Q: How can a nanobody grip a site where the charged side chains of a helix lie beside nonpolar patches and a proline-rich loop? The target is a putative membrane-bound protein with a GGDEF domain, from Clostridia.

Target sequence: MLRISNIKKIIQEKSDELERVNKELEEANQKLEKLSQTDSLTGIFNRSVFDRTIRAEWDRCKRHHSPLSLIMVDIDIFKAYNDNYGHQAGDDCIRWVAQSLRACVKRSSDIVARYGGDEFAVILPHVNRDTAVQFADQIRKKVLELAIPHPFSPVSPYLTISAGVQTLIPSDELSIEKLIRTADQALYEAKKEHNEVVGI

Starting nanobody: QVQLQESGGGLVQAGGSLRLSCAASGSISSFNILGWYRQAPGKQRELVAVISSLGTRYADSVKGRFTISRDNAKNTVYLQMDSLRPEDTAVYYCNAASSGRPLKNYWGQGTQVTVSS

Predicted starting complex, target first:
């Protein structure tokens, strides 16, 4: 027969172990949640966070009758950069651009996400077109001033980005798909010149 | 429209020093990036040093030996080159770029630096 004091000791040891395991589980869950929200290369938000956030901010801006701005960003002449310097150098370039974009964002409601390979997106809720275009131009200048050599660019000895901006006041007649598609169209126009910002 | 002219190149023994100057025909304070590049025979032009609002940056091969600076009053960019090595032998070019649309980008004519062993 186990004495009551021995049972209490066993219970205390199990309680201590459970507390330790719970702390380890909480830490592992926090790391997993961060990984599921951030791009592994750049540490900025990933495409999944973009998709959720644009939907949430669309609904908020629609309710408040407030503008929602989207900036789509692409690294100019990036295929040539990769082809000549290799993927490791290209990954470093993507990291530097992503960190520059993140440094420009001040409000907790503004997010910067990696949309694809060398593409980024910035969501600016409650921001009108002119302010969003100015913000995109600020990003363009910041990236240029990194002075990352790009000797394969026909437009600059330094790496540049192009940006497309669209601003809508969300309504039942408009959609998130239209916002994204028209921001992409503006980006396509900007990429004709490179080192450019186009707002539609 | 802005002309850049380098000077201060020449022949120097290994371990020696040179100071390159780049005189601009207009104000250098209007440029976002001022830089020095070099090109050795048969090689691609490579960045040596750059100065912007974010500070200065150097190629790994010259870090700790070269210093870029500018004097806005004289519209001049400098490259102080210390502890020179034979592999530093190249034509050195001054570059000035602004964030205009289109980007305004100017190059100098180059100055030869030759480092003998």

A: It has to cover the nonpolar surface while giving partners to the polar groups it buries. Every structure and binding outcome here is computed rather than measured. Residues are numbered sequentially along each chain, without an antibody scheme, and each variant is built on the incumbent, the best design so far.

Q: What do Asn32→Glu, Arg57→Leu and Asn105→Met do in the binder?

A: Asn32 hydrogen-bonds to target Glu145, Arg57 to the backbone of target Leu146 and Ala147, and Asn105 rests against target Pro157. The variant is predicted to bind far worse, with no reliable placement. Charge repulsion or lost backbone bonds could be responsible.

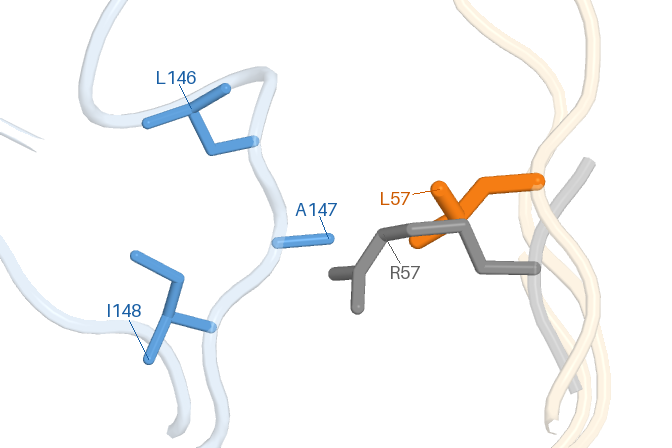
Arg57→Leu is shown with the old side chain gray, the new one orange, and target Leu146, Ala147 and Ile148 blue. Only one of the repeated predictions is pictured each time, with dashes for its possible hydrogen bonds; the text counts only contacts that most of the models share.

Q: And Ser52→Gly?

A: This CDR2 serine lies against target Glu145 and hydrogen-bonds to its backbone. The substitution is predicted to destabilize the complex greatly. No clear binding mode remains, perhaps because glycine offers no side chain and loosens the loop.

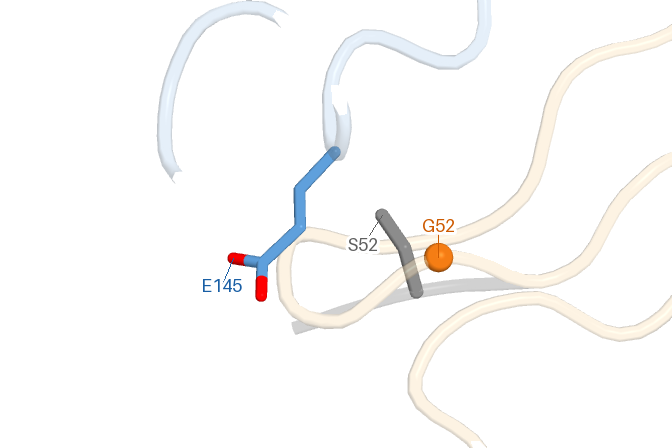
Ser52→Gly is shown beside target Glu145.

Q: What about Ala97→Ile with Ser99→Thr?

A: In CDR3, Ala97 touches target Tyr158, while Ser99 meets target Lys141 and bonds through its own backbone to target Arg140. The pair is predicted to bind much worse, leaving the geometry uncertain. Either branched side chain might crowd the interface.

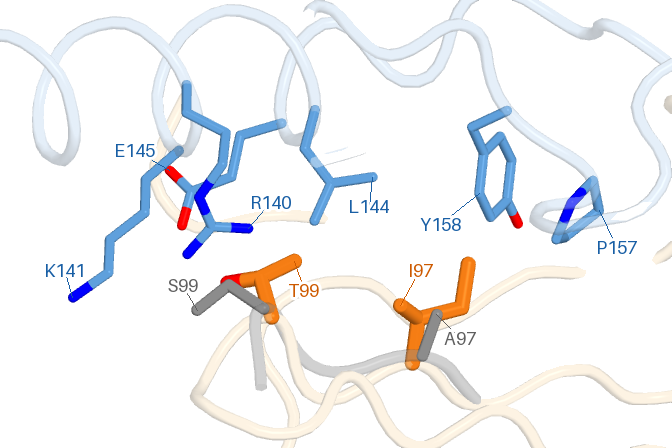
Ser99→Thr and Ala97→Ile appear with target Arg140, Lys141 and Tyr158.

Q: Suppose Ala97→Ile comes with Val50→Ala and Ser99→Arg?

A: Besides those CDR3 contacts, this involves Val50, which covers target Ala147 from CDR2. Far worse binding is predicted, without a dependable structure. Ile97 is a shared suspect, but neither variant isolates it.

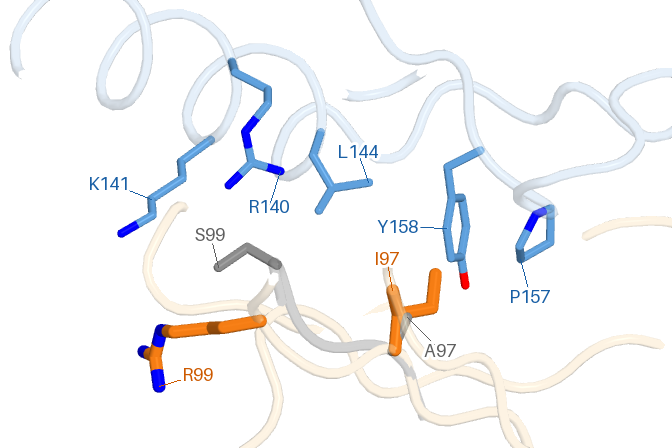
Ala97→Ile and Ser99→Arg appear with target Arg140, Lys141 and Tyr158.

Q: How does Ser53→Ile fare?

A: Ser53, in CDR2, hydrogen-bonds to target Glu145. Isoleucine is predicted to destabilize the complex severely. Its contacts are unresolved, but it probably deprives the carboxylate of a polar partner.

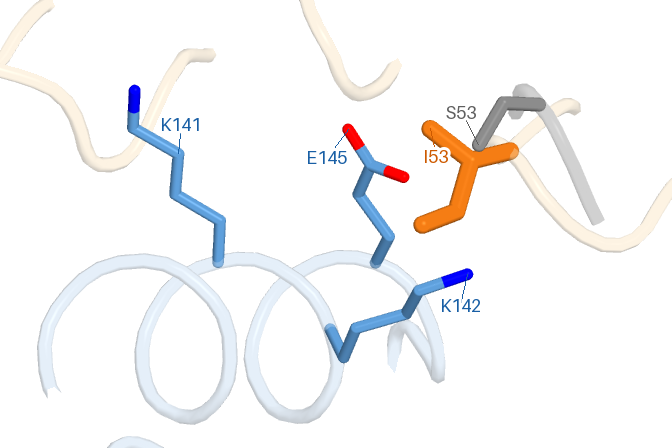
Ser53→Ile is drawn near target Lys141, Lys142 and Glu145.

Q: What of Ser98→Thr, Gly100→Ser and Leu103→Gln?

A: Within CDR3, Ser98 grazes target Leu144, Gly100 brushes target Arg140 and Asn195, and Leu103 leans on Leu144. This variant is predicted to bind better and becomes the incumbent. Thr98 and Ser100 stay peripheral, while Gln103 trades the nonpolar contact for a hydrogen bond to target Ser156. That bond plausibly helps, though the three substitutions arrive together.

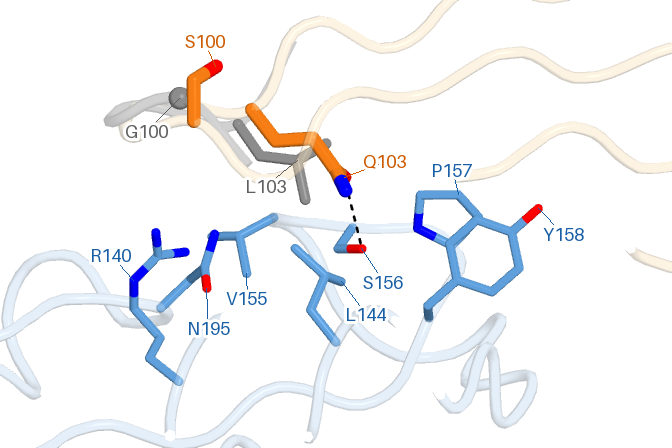
Leu103→Gln and Gly100→Ser appear with target Arg140, Leu144, Ser156 and Asn195.

Q: What happens with Ile33→Trp, Ala97→His and Thr98→His?

A: Ile33, in CDR1, nestles against target Leu144, Glu145 and Tyr158. Ala97 now only skims Tyr158, as Thr98 does Leu144. The combination is predicted to bind far worse and finds no convincing fit. Three larger rings may exceed the available room.

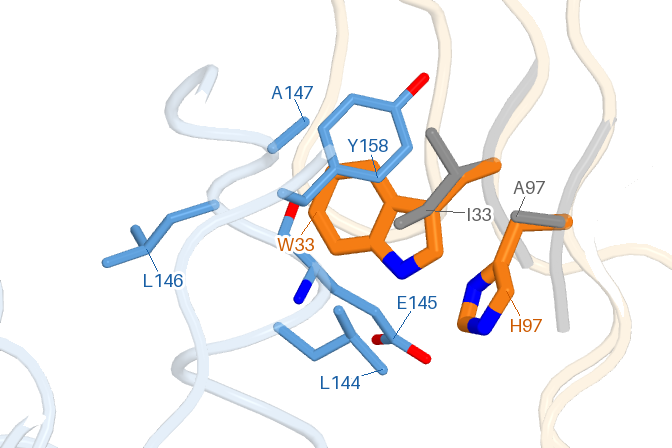
Ile33→Trp and Ala97→His appear with target Leu144, Glu145 and Tyr158.

Q: And Ser99→Trp?

A: In the incumbent, Ser99 contacts target Arg140 and Lys141 and also hydrogen-bonds to Glu145. Tryptophan is predicted to destabilize the complex sharply. No trustworthy arrangement emerges, and the indole is probably too bulky to sit against this helix.

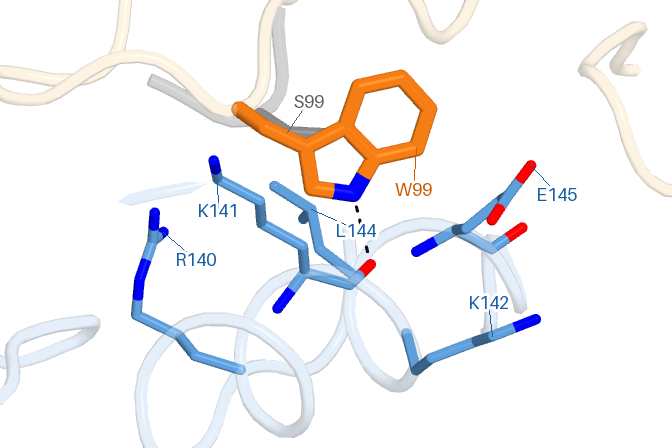
Ser99→Trp is shown among target Arg140, Lys141 and Glu145.

Q: How about Ser52→Thr, Ser99→Thr and Lys104→Asp?

A: Both serines bond to target Glu145, whereas Lys104 in CDR3 has no lasting target contact. Together the substitutions are predicted to make binding much worse, with no reliable contacts to explain why. Thr99 has now appeared in two poor variants, though never alone.

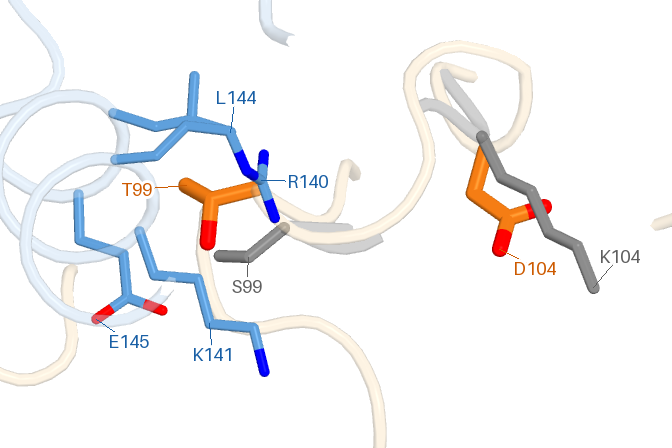
Ser99→Thr and Lys104→Asp appear with target Arg140, Lys141 and Glu145.

Q: What follows from Ser53→Val, Arg57→Leu and Thr98→Ser?

A: Ser53 bonds to target Glu145, Arg57 holds the neighboring target backbone, and Thr98 lightly touches target Leu144. This variant is predicted to bind far worse. Its placement is uncertain, but neither valine nor leucine can make those side-chain hydrogen bonds, a likely cost.

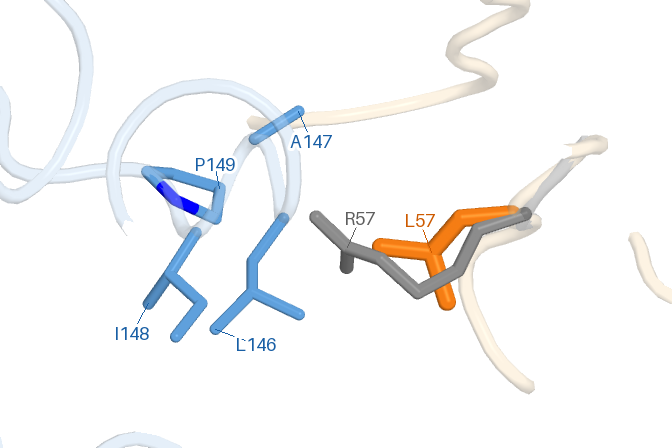
Arg57→Leu is drawn beside target Leu146, Ala147, Ile148 and Pro149.

Q: What does Ile33→Trp do alone?

A: It replaces the side chain lying against target Leu144, Glu145 and Tyr158, and is predicted to destabilize the complex greatly. No settled binding mode survives even without the histidines, suggesting that this space fits isoleucine but not an indole.

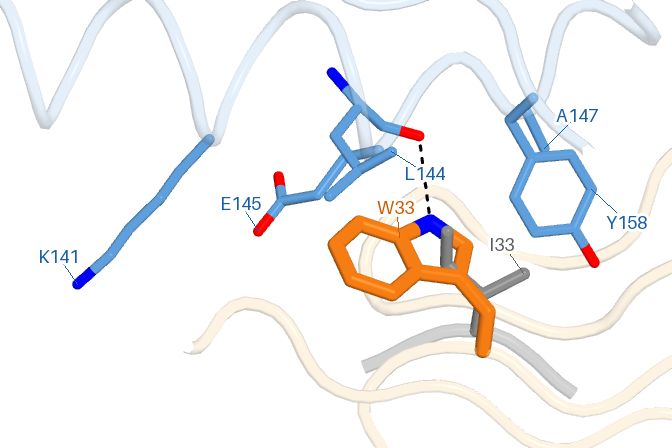
Ile33→Trp is shown among target Leu144, Glu145, Ala147 and Tyr158.

Q: And Ser52→Asp with Ser99→Asn?

A: Each serine hydrogen-bonds to target Glu145, Ser52 to its backbone. Much worse binding is predicted, and the new contacts are unclear. Asp52 might be repelled by the glutamate, but its effect cannot be separated from that of Asn99.

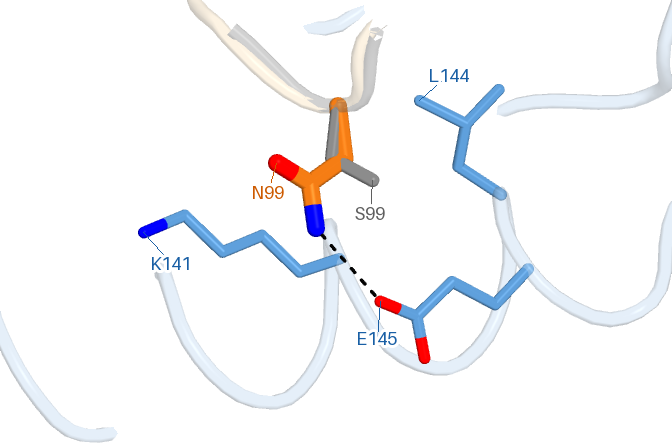
Ser99→Asn is drawn near target Lys141, Leu144 and Glu145.

Q: What about Leu54→Met with Ser99→Asp?

A: Leu54, in CDR2, covers target Glu145 and Leu146, while Ser99 meets target Arg140, Lys141 and Glu145. Predicted to bind better, this variant becomes the incumbent. Met54 keeps leucine's partners. Asp99 retains the Arg140 and Lys141 contacts, but loses the Glu145 bond and puts a like charge nearby. Binder Val50 also replaces Asn95 in pressing against target Tyr158. These contacts do not readily explain the gain, although the basic neighbors may offset the repulsion.

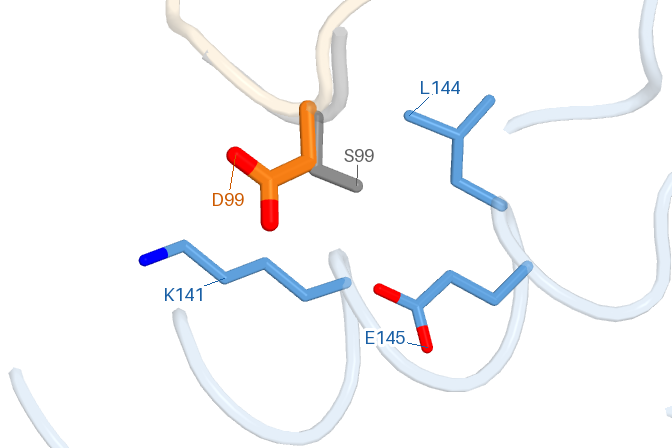
Ser99→Asp is drawn near target Lys141, Leu144 and Glu145.

Q: How does Ser52→Thr fare by itself?

A: At this point Ser52 only hydrogen-bonds to the backbone of target Glu145. The substitution is predicted to stabilize the complex and is carried forward. Thr52 rests against Glu145 without that bond. Binder Asn32 loses its own bond to Glu145, and Asn95 takes back the packing against target Tyr158 from Val50. The added methyl may improve the fit, so the earlier loss involving Thr52 probably reflects its companion substitutions or the different background.

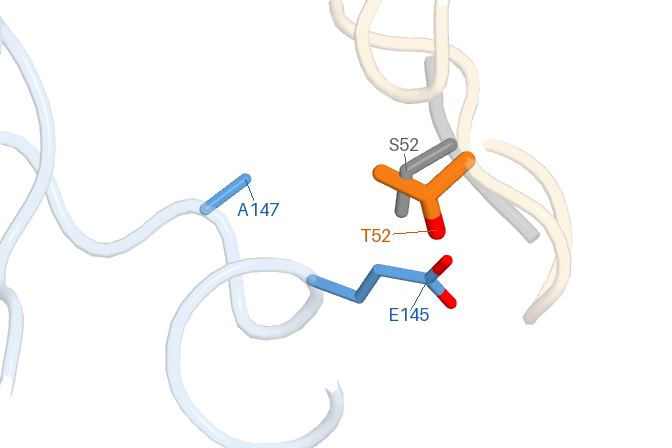
Ser52→Thr is shown beside target Glu145 and Ala147.

Q: And Ile28→Leu, Ser100→Gly and Gln103→Leu?

A: Ile28, in CDR1, has no persistent target contact, Ser100 grazes target Arg140 and Asn195, and Gln103 bonds to target Ser156. The variant is predicted to bind far worse. Leu28 stays uninvolved, Gly100 brushes only Asn195, and Leu103 returns to target Leu144. Binder Asp99 exchanges its Arg140 backbone bond and Lys141 contact for an Arg140 salt bridge and contact with Leu144. Binder Asn32 regains its bond to target Glu145, while Asn95 loses its packing against target Tyr158. Losing the Ser156 bond and shifting CDR3 may outweigh the gains, though no substitution is isolated.

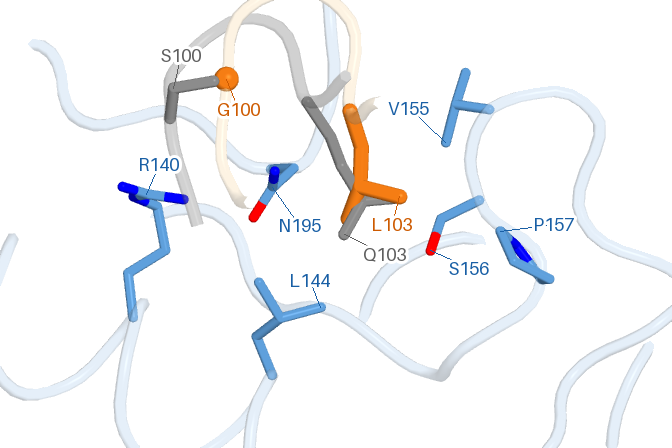
Gln103→Leu and Ser100→Gly appear with target Arg140, Leu144, Ser156 and Asn195.

Q: Which design comes out best overall?

A: The one carrying Ser52→Thr, Leu54→Met, Ser98→Thr, Ser99→Asp, Gly100→Ser and Leu103→Gln. It is predicted to bind far better than the start, with a confidently modelled interface.

Its sequence: QVQLQESGGGLVQAGGSLRLSCAASGSISSFNILGWYRQAPGKQRELVAVITSMGTRYADSVKGRFTISRDNAKNTVYLQMDSLRPEDTAVYYCNAATDSRPQKNYWGQGTQVTVSS

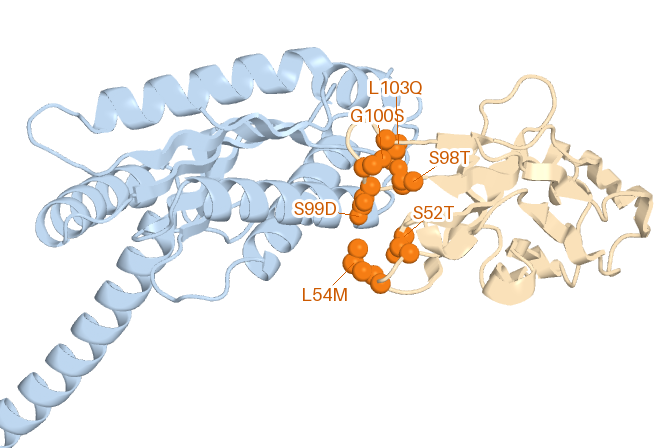
The whole complex is shown with the target pale blue, the binder pale orange and the substituted side chains as orange spheres.

Q: What does this target want from a binder?

A: Around target Glu145, the predictions favor a hydrogen-bonding serine at binder position 53, a compact threonine at 52 and a flexible nonpolar residue at 54, with Arg57 bonding to the adjacent target backbone. Binder Ile33, Tyr37 and Asn95 surround target Tyr158, while Leu47 covers target Pro149, and Asn105 and Trp107 cover target Pro157. Binder Arg101 forms salt bridges with target Asp137 and Glu196, though no variant tests it. Aspartate at 99 and glutamine at 103 are favored too, each as part of a combination.

The predictions argue against tryptophan at 33 or 99, glycine at 52 and a nonpolar side chain at 53. Less certainly, since these only come with other changes, they also disfavor enlarging Ala97 or replacing Arg57 with leucine.